# Side-chain swaps in an antibody Fv against a GlnB-like protein

The target was nitrogen fixation nifHD region GlnB-like protein 1 from Methanothermococcus thermolithotrophicus.

Target sequence: MKMIKAIVRPDKVDDIVDSLENAGYPAFTKINSVGRGKQGGLKVGEIFYDELPKTILLIAVNDDEVDEVVGLIKSSASTGNFGDGKIFIQPITEAYTIRTGETGI

Starting Fv, numbered sequentially along each chain: VH: QVQLQQSGPRLVRPSQTLSLTCAISGDSVSSSSSAWSWIRQSPSRGLEWLGRTYYQSGWRNDYAVSVKSRITVNPDTSRNQFTLQLNSVTPEDTALYYCARSPLGGKSLIFDYWGQGTLVTVSS VL: QSALTQPASVSGSPGQSITISCTGTSSNVVVADLVTWYQQHPDKAPKVLLYYVSKRASGVSSRFSGSKSGNTASLTISGLQAEDQADYHCSSYIPGEIFVFGGGTKLTVL

Here is the predicted structure of the unmutated complex.
Amino acid sequence: MKMIKAIVRPDKVDDIVDSLENAGYPAFTKINSVGRGKQGGLKVGEIFYDELPKTILLIAVNDDEVDEVVGLIKSSASTGNFGDGKIFIQPITEAYTIRTGETGI
Amino acid sequence: QVQLQQSGPRLVRPSQTLSLTCAISGDSVSSSSSAWSWIRQSPSRGLEWLGRTYYQSGWRNDYAVSVKSRITVNPDTSRNQFTLQLNSVTPEDTALYYCARSPLGGKSLIFDYWGQGTLVTVSS
Amino acid sequence: QSALTQPASVSGSPGQSITISCTGTSSNVVVADLVTWYQQHPDKAPKVLLYYVSKRASGVSSRFSGSKSGNTASLTISGLQAEDQADYHCSSYIPGEIFVFGGGTKLTVL
């Protein structure tokens, strides 16, 4: 089991979620956030923005599903520009469904 | 073992509707783990995905932009099959037509089982 | 024009290794990570060889391997055999188009 944490542009979330749902991955949690990439913020005219809005998508998957989900997020989220975000893949030691008490995803 | 058996006419006149049927054994057309596609092949265009139907909290369809205005893909749960309807055909629609399955969840972008193919000619 | 580019043909002698490429034509859309390879013999439906770059389908020989570099995926066939003579297609996902295929590559075994 893996947790996929995708830090993406907020305006790409709908495209990503649509792609994932169509592939059989309808479940996710999103978190509104702000972040700063390695470029140190953004200047627009005379105004400097130290942090930019980002959305974090949390998606739990089985090990054999990781490559498909990561590929769909990369394809749907990319603009080719700085600030497209990052995808982190973390092992899940254990998962429980609150309603049933069952283990796993 | 999943098997896909195609049927339908092999000659269609221009401006008519091309209709093909794909009968499924070893799986259910309403399975939430499968999607059901039509793909065609011609010497000039190669393989071309046309559209699909699948069940995910209700029936869903996706269609290729090139045919979206003319295509319908429908499930038939009582006969465990799905159909292609392509309206207003021209000679450019002459191709070898396949039905195919995709397993959802991990392999949704592959076609793991294919029908035998139906060569459809569109001419007067 | 397909969004995936393959060479029209390749050839090799028995026992050699050959490589077939599949390249995404848009620099802003990452397609190589989801490339799937199909083998198609004459008068037969395509058969999955590799999916998502390098994952081998059940029953497929280890002579077939896959890799990627940048927005290009590659199929390598080692120890080329006469029965490898076929058409080879790549496919991938493009947002809005869903499924796309390359133009296909005809492999001739000399």

All structures and effects described here were predicted by a model rather than measured, and real binding may differ.

Round 1. The starting Fv was the first template. Light D33W replaced a CDR-L1 aspartate that formed a salt bridge with target K74. Computed binding went down, and the swap was dropped. Tryptophan lay against K74, but this packing probably could not repay the loss of the charge pair.

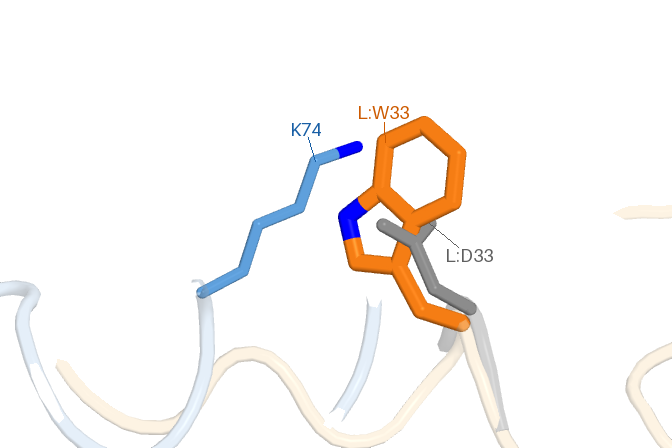
Light D33W beside target K74, with the old side chain gray, the new one orange and the target blue. In every panel, a dashed line is a polar contact in that particular model; a bond that most other predictions lack is treated as absent in the text.

Round 2. Heavy R60Y/light L34Y changed a CDR-H2 arginine paired with target E21 and a CDR-L1 leucine resting on target G71 and L72. The pair was predicted to be severely damaging and was discarded. The model could not place the Fv reliably, so neither tyrosine could be singled out as the cause.

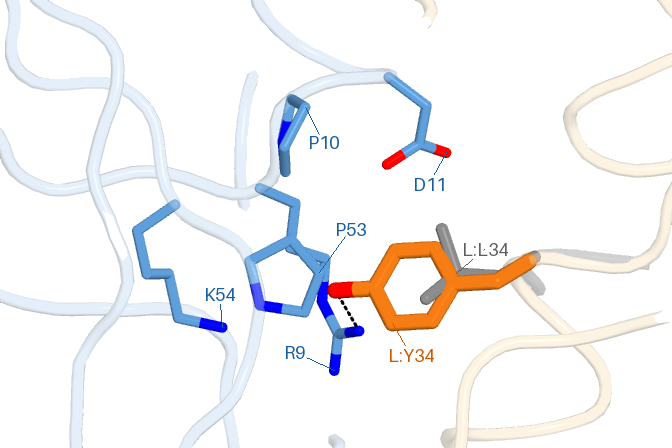
Light L34Y, with the old binder superimposed on the new pose, near target R9, P10, D11, P53 and K54.

Round 3. Light A32G/I98L altered residues in CDR-L1 and CDR-L3 that had no consistent target contact. Computed binding hardly moved, and the template stayed. The leucine reached target N22 while heavy R60 lost its hold on target E21, changes that may have offset each other.

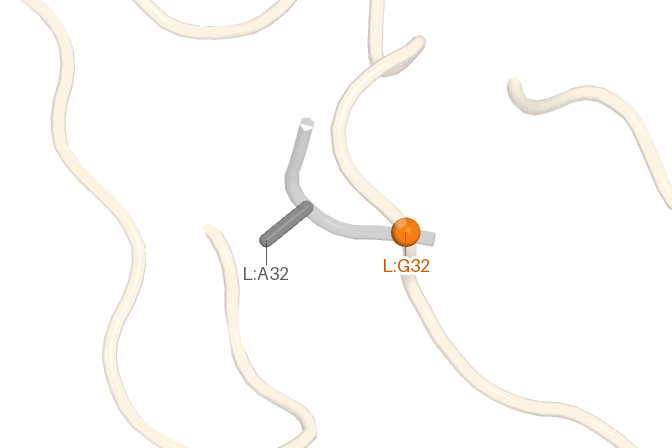
Light A32G, with no target residue near enough to draw.

Round 4. Heavy Y54S removed a CDR-H2 tyrosine that hydrogen-bonded to target N22. The swap was predicted to be tolerated but was not kept. Serine made no lasting contact, yet heavy R52 and R60 both engaged N22, suggesting that neighbors could cover for the tyrosine.

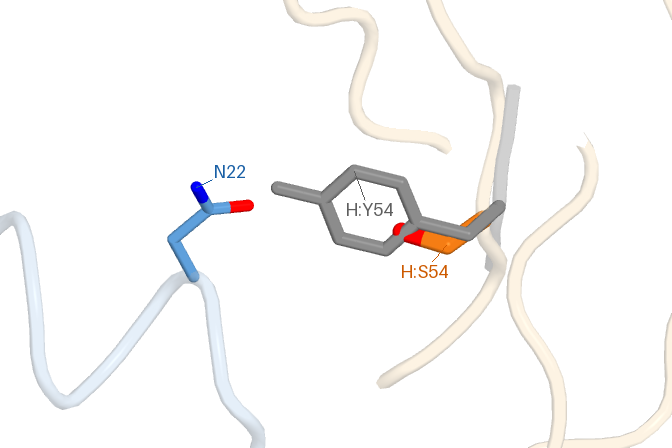
Heavy Y54S beside target N22.

Round 5. Heavy G106R replaced a CDR-H3 glycine whose backbone hydrogen-bonded to target Y25 and E68. It was predicted to destabilize the complex greatly and was rejected. No dependable binding arrangement emerged, so contacts could not explain why this template accepted the arginine so poorly.

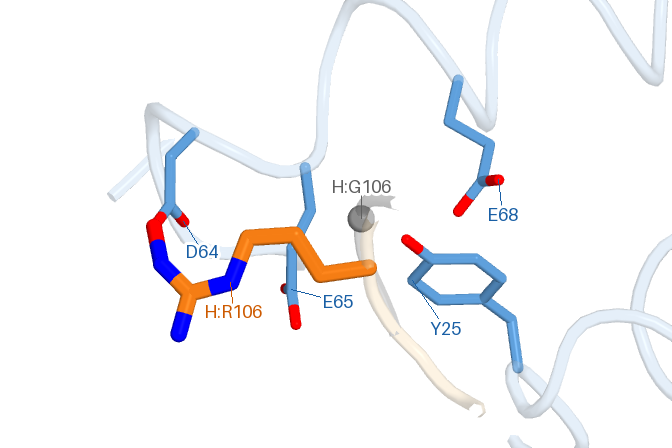
Heavy G106R with target Y25, D64, E65 and E68.

Round 6. Heavy Q56R/G105R changed a CDR-H2 glutamine that grazed target G24 and a CDR-H3 glycine joined to target A23 by a backbone hydrogen bond. Computed binding went up, and both swaps entered the template. Heavy R56 packed against G24. Heavy R105 kept the backbone bond, added one to G24, lay along target G24, Y25 and E65, and formed a salt bridge with E65. Its reach and charge plausibly suited this acidic site, although the round did not separate the two swaps.

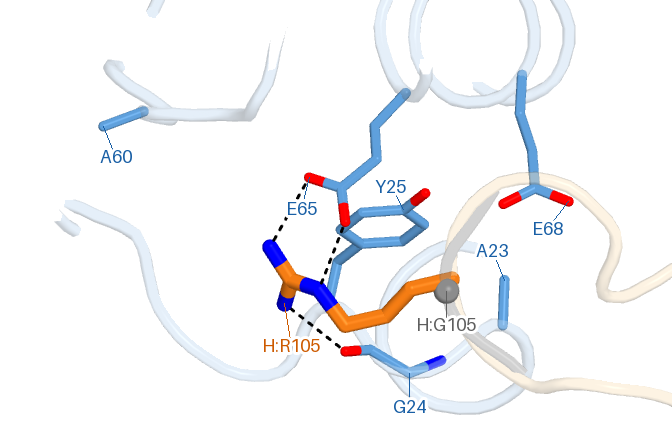
Heavy G105R among target A23, G24, Y25, A60, E65 and E68.

Round 7. Heavy R60K exchanged the arginine paired with target E21 for another basic residue. With computed binding essentially unchanged, the template was retained. Lysine preserved the salt bridge, so either cation appeared able to serve.

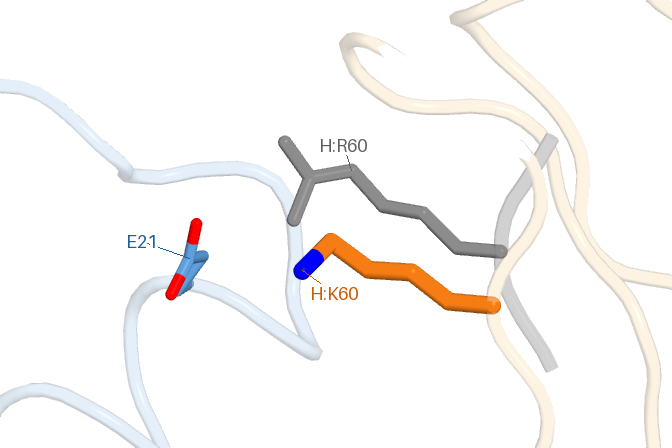
Heavy R60K facing target E21.

Round 8. Heavy G106H put a ring on the glycine whose backbone bonded to target Y25 and E68. The swap was predicted to be damaging and was set aside. Histidine kept those bonds and touched target D64 and E65, but heavy R105 lost its hydrogen bond to target G24. The added contacts may have come at this neighbor's expense.

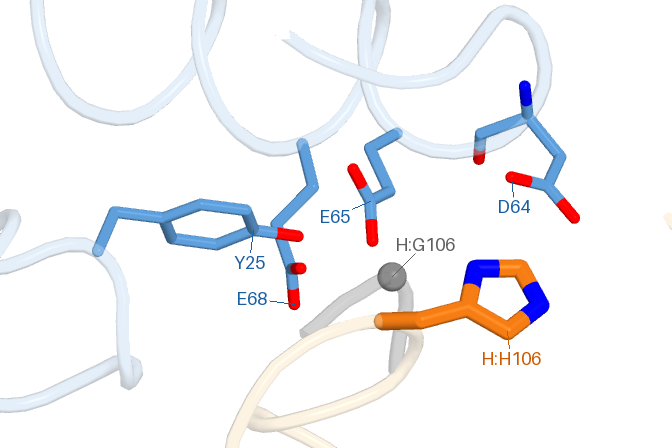
Heavy G106H with target Y25, D64, E65 and E68.

Round 9. Heavy L104G removed a CDR-H3 side chain that only brushed target N22 and A23. It was predicted to stabilize the complex and was carried forward. Glycine made no steady contact, and heavy R105 lost its backbone bond to A23, but heavy L109 now met target L72 and light P95 met target S75. A less bulky, more flexible loop probably let the Fv settle against that helix.

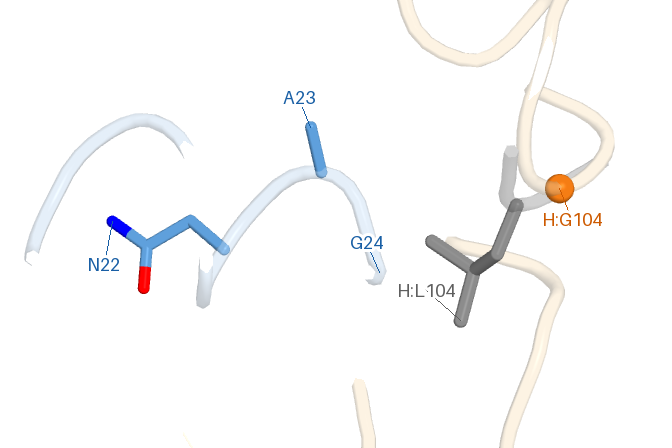
Heavy L104G near target N22, A23 and G24.

Round 10. Heavy R60K/R105Q replaced two arginines, the first contacting target E21 and N22, the second target G24, Y25 and E65. Computed binding went down, so neither swap was kept. Lysine still paired with E21, but glutamine merely skimmed target D64 and E65, and heavy G106 lost its backbone bonds. The shorter, neutral side chain may have failed to anchor the loop.

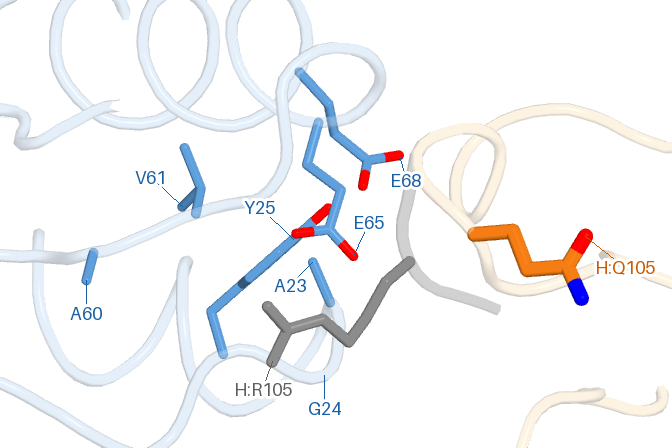
Heavy R105Q among target A23, G24, Y25, A60, V61, E65 and E68.

Round 11. Heavy R60K was made alone, at the arginine that paired with target E21 and hydrogen-bonded to target N22. It was predicted to be tolerated, and the template stood. Lysine retained only the salt bridge, which seemed sufficient. This pointed to heavy R105Q as the source of the previous round's loss.

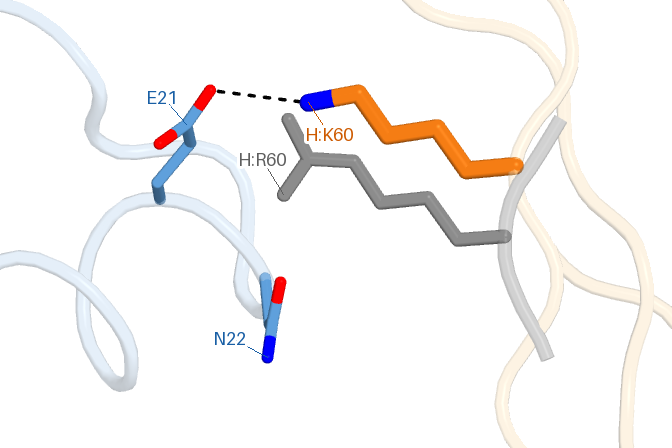
Heavy R60K beside target E21 and N22.

Round 12. Heavy Y54S was repeated in a template where the tyrosine leaned on target N22. Computed binding held level, and the swap was not adopted. Serine scarcely reached N22, but heavy R60 packed against that residue and heavy D62 hydrogen-bonded to it, again suggesting compensation.

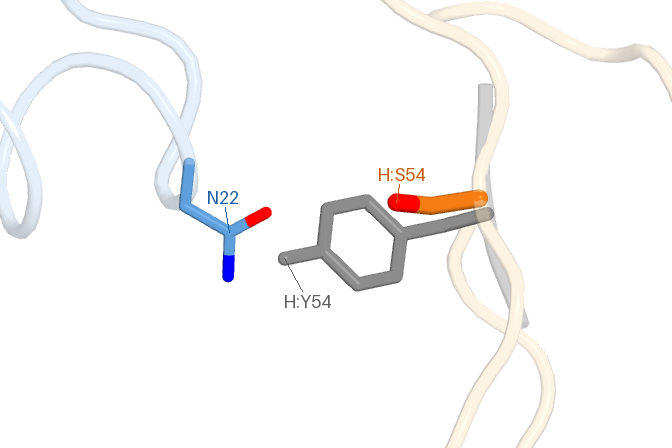
Heavy Y54S next to target N22.

Round 13. Heavy G106Y/S108K enlarged two small CDR-H3 residues. The glycine bonded to target Y25 and E68, while the serine touched target A23 and held E68 through both backbone and hydroxyl. Computed binding went down sharply, and the pair was discarded. The modelled placement was uncertain. Crowding around E68 was a possible cause, but the swaps' separate effects were unknown.

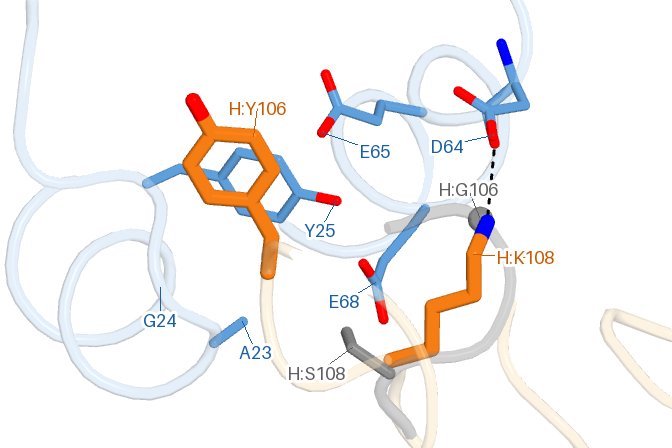
Heavy G106Y/S108K, with the old binder superimposed on the new pose, near target A23, G24, Y25, D64, E65 and E68.

Round 14. Heavy S108A deleted the hydroxyl that bonded to target E68. The change was predicted to be tolerated, though the template kept serine. Alanine preserved the backbone bond to E68 and the packing against target A23, implying that the hydroxyl was dispensable.

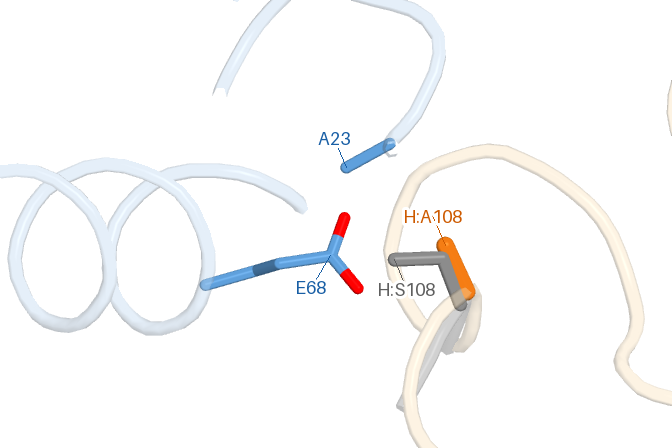
Heavy S108A with target A23 and E68.

Round 15. Heavy Y54K put a flexible cation in place of the ring resting on target N22. There was little change in computed binding, and none to the template. Lysine hydrogen-bonded to the N22 backbone, apparently an even trade for the ring's packing.

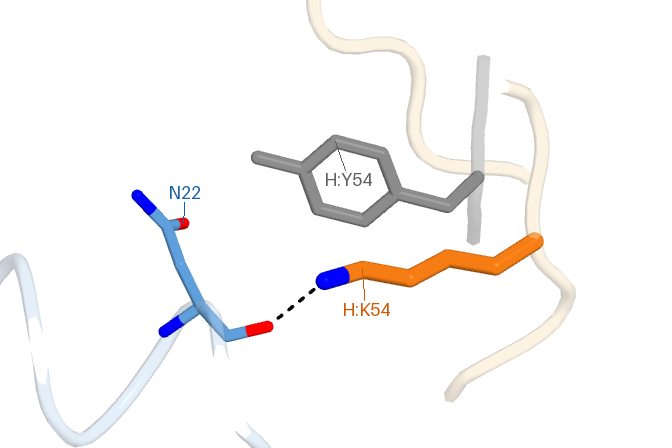
Heavy Y54K beside target N22.

Round 16. Heavy Y54L/G106W changed the tyrosine against target N22 and the glycine bonded to target Y25 and E68. Together they were predicted to destabilize the complex and were dropped. Leucine still touched N22, and tryptophan kept the backbone bonds while covering target D64 and E65. Heavy R105, however, lost its packing against E65. Competition from the ring was plausible, though the tryptophan was not tested alone.

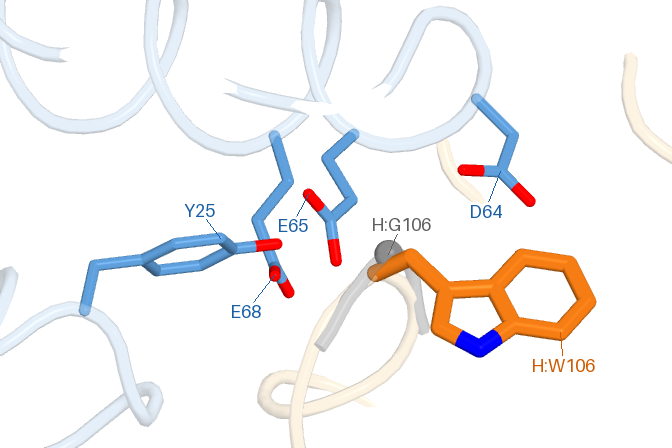
Heavy G106W with target Y25, D64, E65 and E68.

Round 17. Light V30G removed a CDR-L1 valine lying against target K74 and S75. The swap was predicted to be slightly advantageous and joined the template. Glycine gave up those contacts, and light D33 lost its salt bridge to K74. In exchange, light A32 met target G71 and heavy R60 paired with target D18, perhaps reflecting a small shift in the Fv's seating.

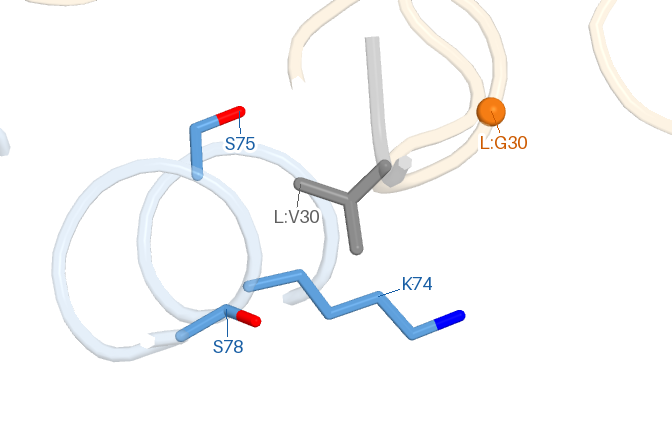
Light V30G near target K74, S75 and S78.

Round 18. Heavy G106R again replaced the glycine bonded to target Y25 and E68. This time it was predicted to be tolerated, but it was not retained. Arginine kept the backbone bonds and formed salt bridges with target D64 and E65, while heavy R105 lost packing against E65, possibly cancelling the gain. The contrast with round 5 suggested that the intervening swaps had changed what the loop could accommodate.

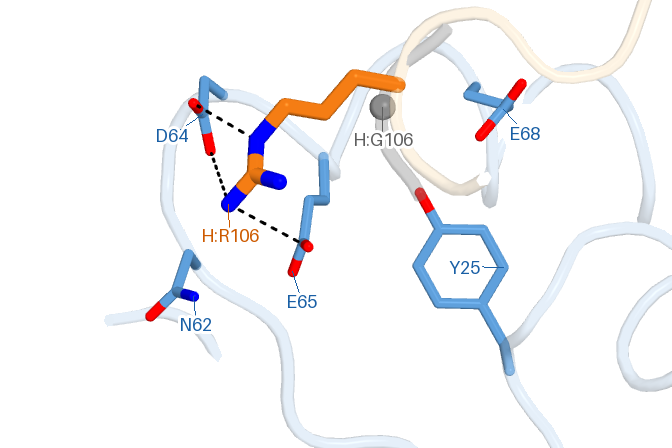
Heavy G106R among target Y25, N62, D64, E65 and E68.

The best design carried heavy Q56R/L104G/G105R and light V30G, and its computed binding was far above that of the starting Fv.

Final sequence: VH: QVQLQQSGPRLVRPSQTLSLTCAISGDSVSSSSSAWSWIRQSPSRGLEWLGRTYYRSGWRNDYAVSVKSRITVNPDTSRNQFTLQLNSVTPEDTALYYCARSPGRGKSLIFDYWGQGTLVTVSS VL: QSALTQPASVSGSPGQSITISCTGTSSNVGVADLVTWYQQHPDKAPKVLLYYVSKRASGVSSRFSGSKSGNTASLTISGLQAEDQADYHCSSYIPGEIFVFGGGTKLTVL

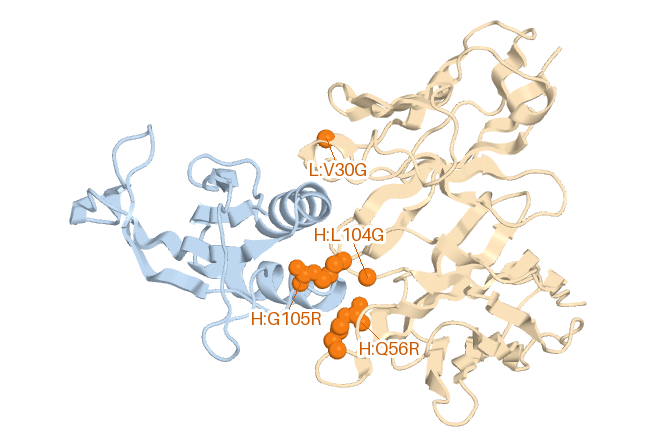
The final complex, with the target pale blue, the binder pale orange and side chains that differ from the start as orange spheres.

The predictions favored a CDR-H3 with a long cation at heavy 105 to reach target E65, and backbone hydrogen bonds from heavy 106 to 108 to target E68. Serine or alanine suited heavy 108. Heavy L109 and light L34, Y52, Y93 and P95 supplied nonpolar or aromatic packing along the target helix from E68 to S75, and light K55 paired with target D67, although these positions were not tested singly. Either arginine or lysine at heavy 60 matched target E21, while heavy 54 accepted varied side chains.

The predictions also favored glycine at heavy 104 and light 30, where losing a side chain accompanied new contacts elsewhere. They disfavored glutamine at heavy 105, tryptophan at light 33, and tyrosines introduced together at heavy 60 and light 34. Glycine remained the safest choice at heavy 106, where every design bearing a ring lost computed binding and arginine was at best neutral.